Exploring a nanobody interface on a YaeQ family protein

An arginine, positively charged and able to form hydrogen bonds through both side chain and backbone, marks a loop of the YaeQ family protein from Pseudoalteromonas. This protein was the target, and the binder was a nanobody. All structures and binding effects here were computed, and none was measured in an experiment.

Target sequence: MAKPFVFKARLNVADLYHHANHQEVFTTALQKAETLEHFVLKLLGYCALSYEQSAHMNNMAEKQKPDVWLEDEQGYITVALYACPLELEEIVRFSKQFQKLVLLIKEDPEWFEAVKERLSYVENLSIFELESDFVNSLSSALSRSLHWDIVIEQNQISVSDKFEYYETHASKLI

Starting nanobody: QVQLVESGGGLVQAEGSLRLSCLVSGDIFGALYMGWYRQAPGKQREFVARINPFEPPLYADSVRGRFTISKDNSKKTLYLQMGSLQPEDTAVYYCRLNDEDSYWGQGTQVTVSS

Co-folded model of the target and the binder:
């Protein structure tokens, strides 16, 4: 039985796009079969949505929940974020299920070229792309005691840890 | 107490090969993951490769297909096999181990002449 990899996160978020500053402090583990890339993108997606008090991150591998989401007062999901490319069929299905669907992905030009013309039919979808070097570097800089200072801007995300500074354009794809 | 000692650097001609080693002292070898970084003169330190117990190795785009990361648990040693070396690979190469926090080696110089 493999031990879970548990992270103690202290994330200081300066959200310049929504004019909100806050700290997120929590313990979370890698889920079964979760990659470090997915984990990093999920954390960043959570930070990007955490200007809302209703932001949730999927820590329990709940199969009917997105990676990150916002809820309305009745508990219905208003924004669903997935930290990975999805198959076209999944995009269509989730776009019918949630009011707003967001994908936050590492650069994947082969995937995007394969789906981009079909995406014009999904009106409630947004896709944000982060640079490969940023995602690869950040996912390779994790430690169990995780301390990030994060700055979120309209077209850029910056992360500082104890040793390094990382930044990426956050490109909105069609 | 964790100490990381890199070795195997040196001068090599372009298109040559070199193998770096990182010897880990202490009991946390392989706890979360290990990797290699490099820093060329006047540049930021950059990611090269990582290995962990539950995913395939990850490589920077600039080295994919030319470099191979591996480890030998019995020897507590991380390796970086570097092939098809080019002058732009010239840098100090650092071993890194991530667990509760990050630990760095002192680095080993790799110089690739044209």
């Amino acid at each position: 039985m493999a031990k879970p990899f548990v992270f103690k996160a202290r994330l200081n978020v300066a959200d310049l796009y929504h004019h909100a500053n806050h700290q997120e402090v929590f313990t979370t583990a890698l889920q079964k079969a979760e990659t470090l890339e997915h984990f990093v993108l999920k954390l960043l997606g959570y930070c990007a949505l955490s200007y809302e008090q209703s932001a949730h991150m999927n820590n329990m591998a709940e199969k009917q929940k997105p990676d990150v989401w916002l809820e309305d007062e009745q508990g219905y999901i208003t924004v669903a974020l997935y930290a990975c490319p999805l198959e076209l069929e999944e995009i269509v299905r989730f776009s019918k299920q949630f009011q707003k669907l967001v994908l936050l992905i590492k650069e994947d030009p082969e995937w995007f070229e394969a789906v981009k013309e079909r995406l014009s039919y999904v009106e409630n979808l947004s896709i944000f792309e982060l640079e490969s070097d940023f995602v690869n570097s950040l996912s390779s800089a994790l430690s169990r005691s995780l301390h990030w200072d994060i700055v979120i801007e309209q077209n850029q995300i910056s992360v500082s840890d104890k040793f390094e500074y990382y930044e990426t354009h956050a490109s909105k794809l069609i | 107490q964790v100490q990381l000692v890199e070795s195997g650097g040196g001068l090599v001609q372009a298109e040559g090969s070199l193998r770096l080693s990182c010897l880990v002292s202490g009991d946390i070898f392989g706890a979360l993951y290990m990797g290699w970084y490099r820093q060329a003169p006047g540049k930021q330190r950059e990611f090269v490769a990582r290995i962990n117990p539950f995913e395939p190795p990850l490589y920077a785009d600039s080295v994919r297909g030319r470099f191979t990361i591996s480890k030998d648990n019995s020897k507590k040693t991380l390796y970086l096999q570097m092939g098809s070396l080019q002058p732009e690979d010239t840098a100090v190469y650092y071993c890194r181990l991530n667990d509760e926090d990050s630990y760095w080696g002192q680095g080993t110089q790799v110089t690739v002449s044209s």

Numbering runs sequentially along each chain and follows no antibody scheme. The arginine, target Arg144, faced the nanobody's CDR3. CDR1 and CDR2 met target Phe5, Leu36 and the helix end around Ser140. Each variant mutated the baseline, meaning the best nanobody so far.

The first variant was p.Arg50Trp in CDR2, where the arginine lay against target Leu36 and hydrogen bonded to Ser139 and Ser140. Predicted binding was essentially unchanged, and the baseline stayed. Tryptophan only rested on target Ser140, but binder Tyr37 and Asn98 formed new hydrogen bonds to that serine, perhaps compensating.

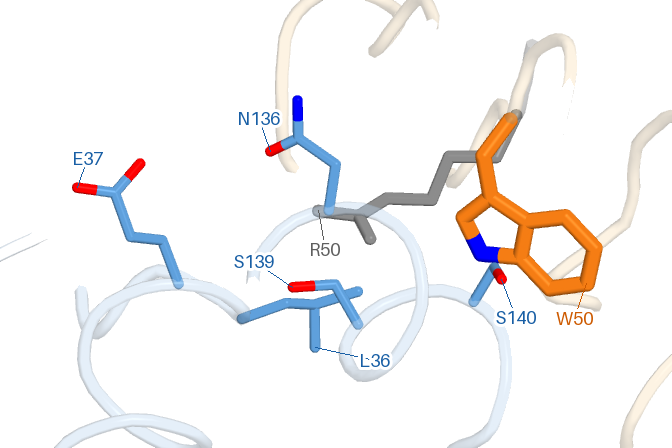
The p.Arg50Trp site, with the old side chain gray, the new one orange, and target residues including Leu36, Ser139 and Ser140 blue. Dashes in these pictures mark polar contacts in a single prediction; the description keeps to bonds found in a majority of the models.

Next, p.Ala31Ser and p.Leu32Phe in CDR1 joined p.Phe54Tyr in CDR2. Ala31 had grazed target Phe5 and Arg144, Leu32 touched Phe5, and Phe54 touched Phe5, Leu30 and Leu36. The calculation showed no clear preference, so none was kept. Ser31 made no lasting contact. Phe32 additionally reached target Phe7, Leu36 and Leu142, while Tyr54 retained only Phe5, so hydrophobic gains and losses may have cancelled.

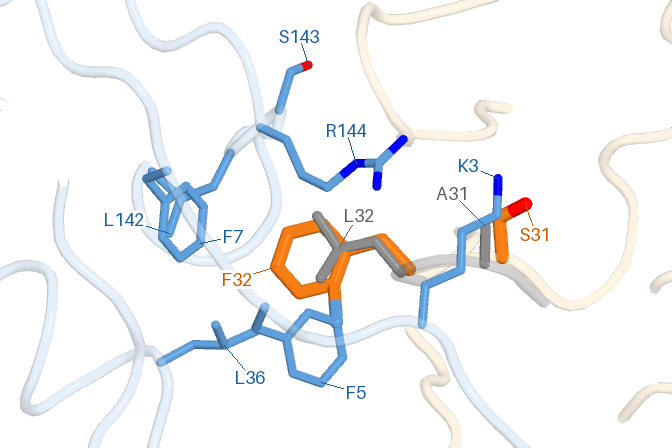
Mutations p.Leu32Phe and p.Ala31Ser near target Phe5, Phe7, Leu142 and Arg144.

Another variant paired p.Leu32Tyr, at the contact with target Phe5, with p.Glu55Ser. Glu55 in CDR2 lay against target Thr35 and hydrogen bonded to the Leu36 backbone. The pair was strongly disfavored by the calculation, which could not place the nanobody reliably. Serine may have been too short for that bond, or the tyrosine hydroxyl unsuited to hydrophobic surroundings.

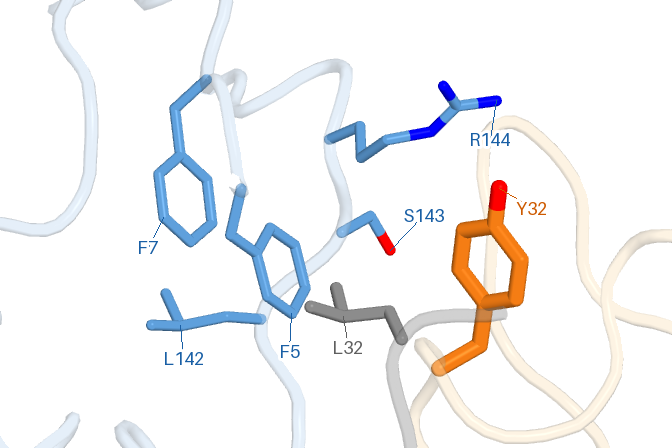
Mutation p.Leu32Tyr near target Phe5, Phe7 and Leu142.

With p.Arg50Met and p.Asp101Asn, the hydrogen bond donor facing target Ser139 and Ser140 changed along with CDR3's salt bridge to target Lys162. Predicted binding was sharply reduced, and no dependable arrangement emerged. Both mutations removed a charge, but the tolerance of tryptophan at position 50 suggests that arginine's charge was not itself essential.

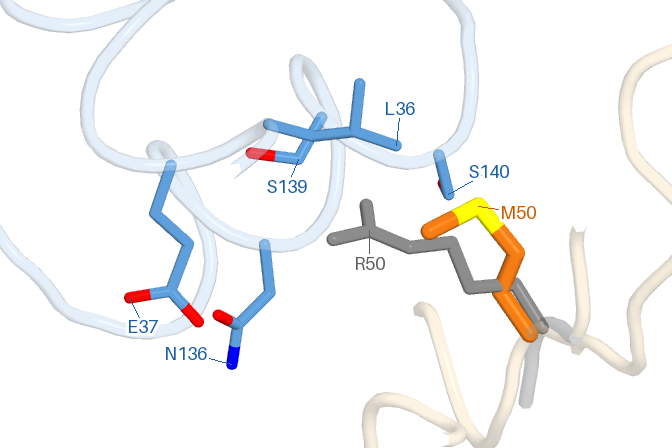
Mutation p.Arg50Met beside target Leu36, Ser139 and Ser140.

Mutations p.Phe54Trp and p.Glu55Met altered the CDR2 neighbors covering target Phe5, Leu30, Thr35 and Leu36. The modelled interface deteriorated badly, leaving the docking uncertain. The larger ring may have crowded this patch, and methionine's side chain cannot replace glutamate as a strong hydrogen bond acceptor.

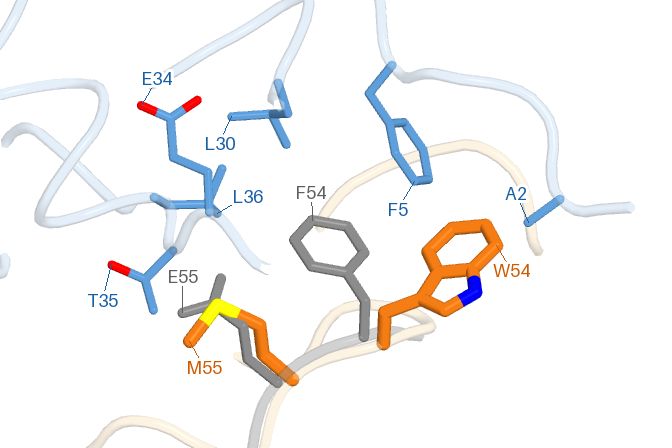
Mutations p.Phe54Trp and p.Glu55Met, laid onto the baseline pose near target Phe5, Leu30, Thr35 and Leu36.

Then p.Glu55Asp shortened the acid bonded to target Leu36, while p.Arg96Gln and p.Ser102Asp changed CDR3 residues touching target Ala141 and Phe163, respectively. This variant was expected to be a much weaker binder and had no trustworthy placement. Retaining the charge at position 55 did not suffice, though any of the mutations could have been responsible.

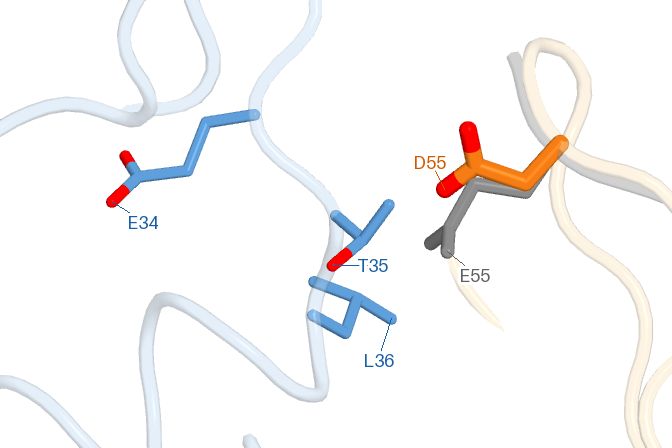
Mutation p.Glu55Asp, laid onto the baseline pose beside target Glu34, Thr35 and Leu36.

The combination of p.Arg50Asn and p.Glu100Gln shortened the side chain reaching target Ser139 and Ser140 and neutralized a CDR3 residue whose backbone paired with target Ser145. The calculation heavily disfavored it and settled on no clear orientation. Since glutamine could keep the backbone bond, lost bulk at position 50 was a plausible, unproven cause.

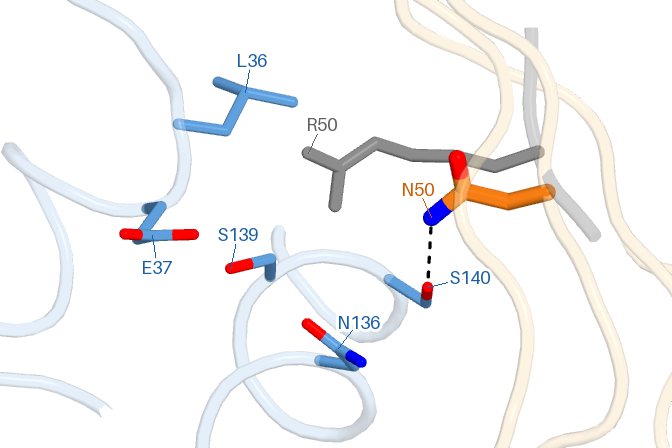
Mutation p.Arg50Asn near target Leu36, Ser139 and Ser140.

Mutation p.Tyr59Leu replaced a CDR2 residue that only brushed target Asn136, and p.Arg96Phe replaced the arginine against target Ala141. Predicted binding fell steeply, with no credible complex to inspect. A rigid ring may have fitted poorly in place of the flexible arginine, or Tyr59 may have supported the nanobody's own structure.

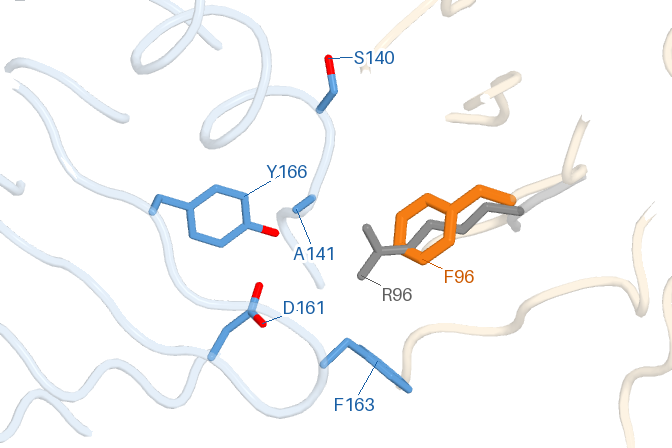
Mutation p.Arg96Phe near target Ser140, Ala141 and Phe163.

In the variant carrying p.Gly30Asp and p.Asp99Ala, the CDR1 glycine had made no regular contact, whereas the CDR3 aspartate held target Arg144 by a salt bridge and a backbone hydrogen bond. The modelled interface improved, and this became the baseline. Ala99 kept the backbone pairing, and Asp30 added a hydrogen bond to Arg144 involving backbone. The original salt bridge thus appeared dispensable, although neither mutation could be credited separately.

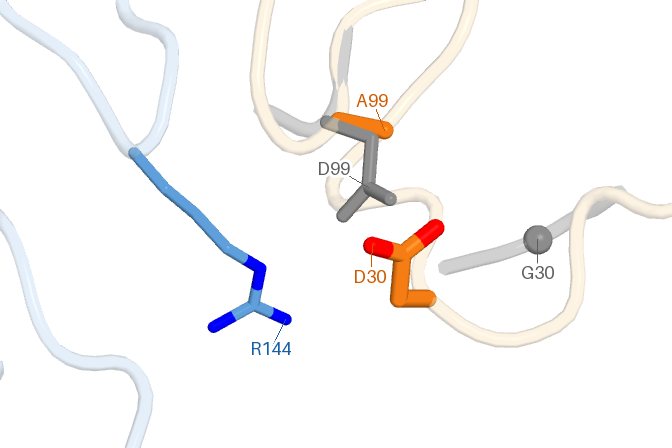
Mutations p.Asp99Ala and p.Gly30Asp around target Arg144.

On that baseline, p.Tyr33Ile was tried alone. The CDR1 tyrosine touched target Leu36, Ser140 and Leu142 and hydrogen bonded to the backbone from Ser140 to Leu142. Predicted binding was greatly improved, and the mutation was carried forward. Isoleucine kept the packing without those bonds. Binder Leu32 now reached target Leu142, while binder Asn98 bonded to the Ser140 backbone and touched Ser143. A more compact hydrophobic side chain probably let its neighbors settle closer.

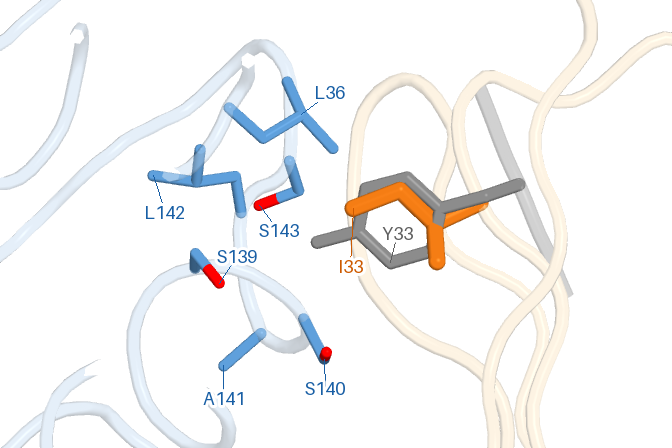
Mutation p.Tyr33Ile among target Leu36, Ser140, Ala141 and Leu142.

Next came p.Asn52Thr, at a marginal CDR2 contact with target Leu36, and p.Glu100Phe. By now Glu100 formed a salt bridge with target Arg144 besides its backbone bond to Ser145. The calculation rated the variant about level with the baseline, which was retained. Thr52 remained marginal, and Phe100 kept the backbone bond while lying against target Lys8, Arg144 and Ser145. That packing may have been offset by losing the salt bridge and some framework contacts from binder Tyr37 and Phe47.

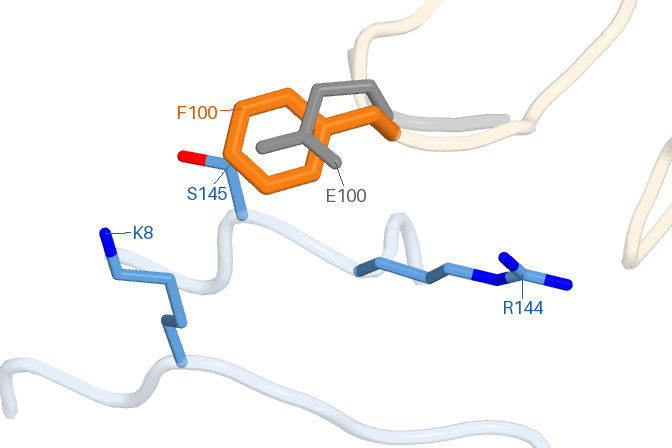
Mutation p.Glu100Phe beside target Lys8, Arg144 and Ser145.

Mutations p.Ile33Pro and p.Ala99Tyr changed the residue against target Leu36, Ser140 and Leu142 and the one paired with the Arg144 backbone. A far weaker binder was predicted. Both positions kept their partners, and Tyr99 added packing against Arg144, but binder Leu32 lost target Phe7 and Leu142. Proline may have distorted CDR1, though the tyrosine could also have contributed.

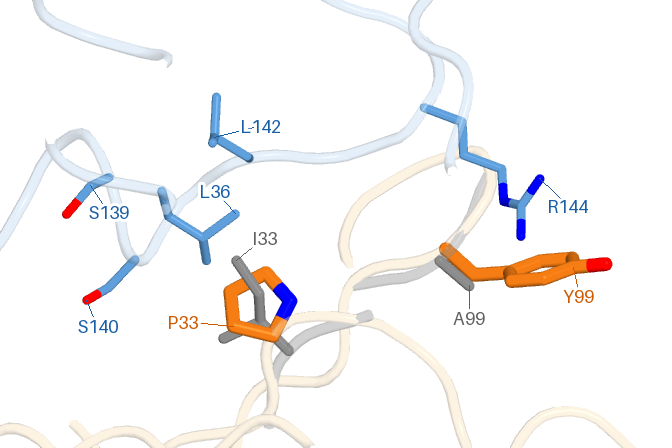
Mutations p.Ile33Pro and p.Ala99Tyr with target Leu36, Ser140, Leu142 and Arg144.

Mutation p.Glu100Phe, at the salt bridge to target Arg144, returned with p.Met34Leu in CDR1 and p.Pro53Ser in CDR2, neither original residue having steadily touched the target. This variant was favored by the calculation and became the baseline. Phe100 again lay against target Lys8, Arg144 and Ser145, now pairing its backbone with both Arg144 and Ser145. Leu34 stayed out of contact, Ser53 just brushed target Phe5, and the same framework contacts were lost. As the earlier Phe100 variant had been neutral, the companion mutations may have helped by adjusting the loops.

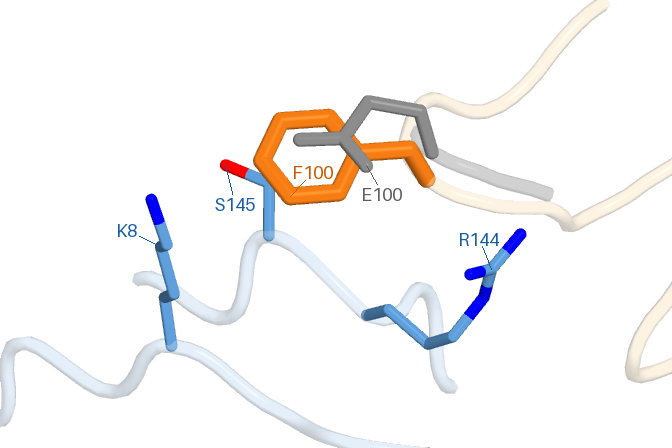
Mutation p.Glu100Phe with target Lys8, Arg144 and Ser145.

Then p.Ile33Ser made the contact with target Leu36, Ser140 and Leu142 small and polar, while p.Pro56Asp changed a CDR2 residue without a regular partner. The modelled interface deteriorated severely, and its geometry became uncertain. Serine probably covered the leucines poorly, although removing proline could also have loosened CDR2.

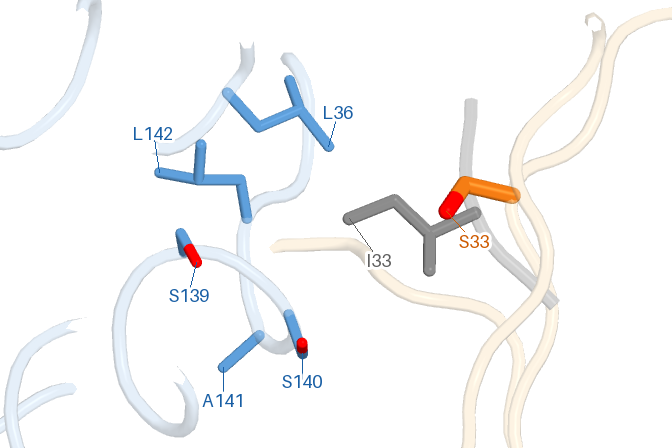
Mutation p.Ile33Ser, laid onto the baseline pose near target Leu36, Ser140 and Leu142.

Mutations p.Leu32Val and p.Ile33Val trimmed the CDR1 pair covering target Phe5, Phe7, Leu36 and Leu142, and p.Glu55Trp replaced the acid bonded to the Leu36 backbone. Predicted binding dropped markedly, with no reliable docking. The valines may have left gaps, and tryptophan could not accept the glutamate's hydrogen bond.

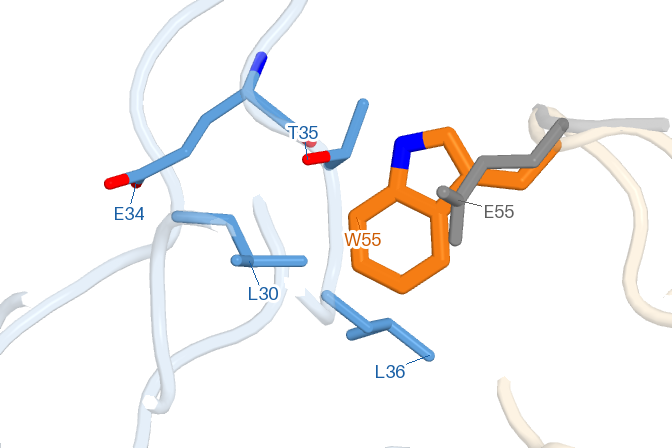
Mutation p.Glu55Trp, laid onto the baseline pose near target Leu30, Thr35 and Leu36.

In CDR3, p.Asn98Leu replaced the amide bonded to the backbone of target Ser140 and Leu142, and p.Phe100Ile replaced the ring against target Lys8, Arg144 and Ser145. The calculation strongly disfavored this pair and left the complex unresolved. Leucine's side chain cannot hydrogen bond, so it may have left target backbone groups unsatisfied, while isoleucine offered less flat surface.

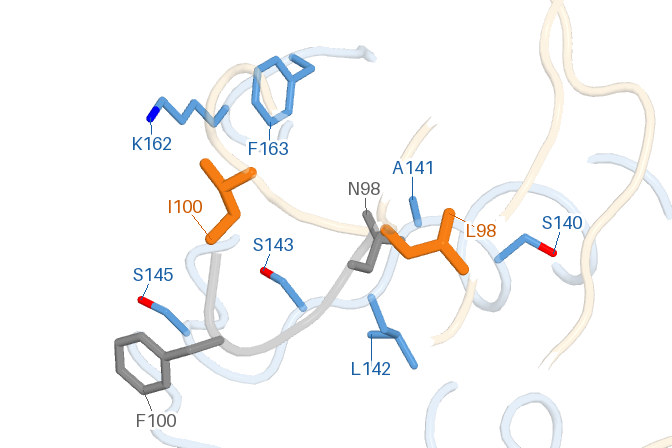
Mutations p.Phe100Ile and p.Asn98Leu, laid onto the baseline pose near target Ser140, Leu142 and Ser145.

A further variant combined p.Asp30Glu, p.Arg96Tyr and p.Ala99Leu. Asp30 now only grazed target Phe5, Arg96 touched Ala141, and Ala99 paired with the Arg144 backbone. It was expected to bind much more weakly. Glu30 stayed peripheral, Leu99 kept the pairing, and Tyr96 bonded to the target Ser140 backbone. Binder Asn98 lost its own bond there, and Phe100 lost its packing on target Lys8 and Ser145, suggesting that the new side chains displaced CDR3.

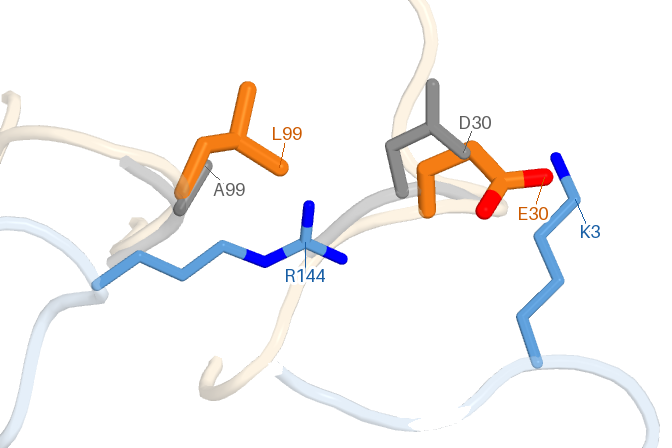
Mutations p.Ala99Leu and p.Asp30Glu near target Lys3 and Arg144.

The best design overall carried p.Gly30Asp, p.Tyr33Ile, p.Met34Leu, p.Pro53Ser, p.Asp99Ala and p.Glu100Phe. Its interface was modelled with confidence, and its predicted binding was far better than at the start.

Final nanobody: QVQLVESGGGLVQAEGSLRLSCLVSGDIFDALILGWYRQAPGKQREFVARINSFEPPLYADSVRGRFTISKDNSKKTLYLQMGSLQPEDTAVYYCRLNAFDSYWGQGTQVTVSS

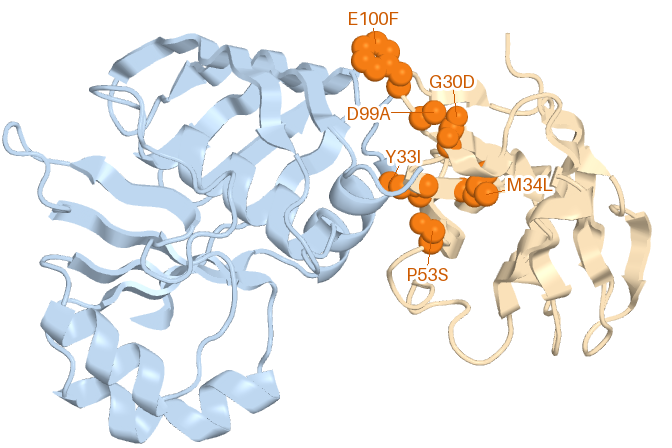
The final complex, with the target pale blue, the binder pale orange, and side chains differing from the start as orange spheres.

For this target, the predictions favored hydrophobic binder residues at 32, 33 and 54 over target Phe5, Phe7, Leu30, Leu36 and Leu142, with isoleucine at 33 the clearest single gain. They favored a large side chain at binder position 50 against target Ser140, and an amide at 98 for the backbone of Ser140 and Leu142. Along target Arg144 and Ser145, backbone pairing through a small residue at 99 and an aromatic at 100 served without a salt bridge. Binder Trp104 against target Phe163 and the Arg45 salt bridge to target Glu164 completed the interface.

The predictions argued against replacing binder Glu55, Arg96 or Asn98, putting proline, serine or valine at 33, shrinking 50, or placing bulky hydrophobic residues at 99. Each of those changes was tried only alongside others, so these warnings remain inferences.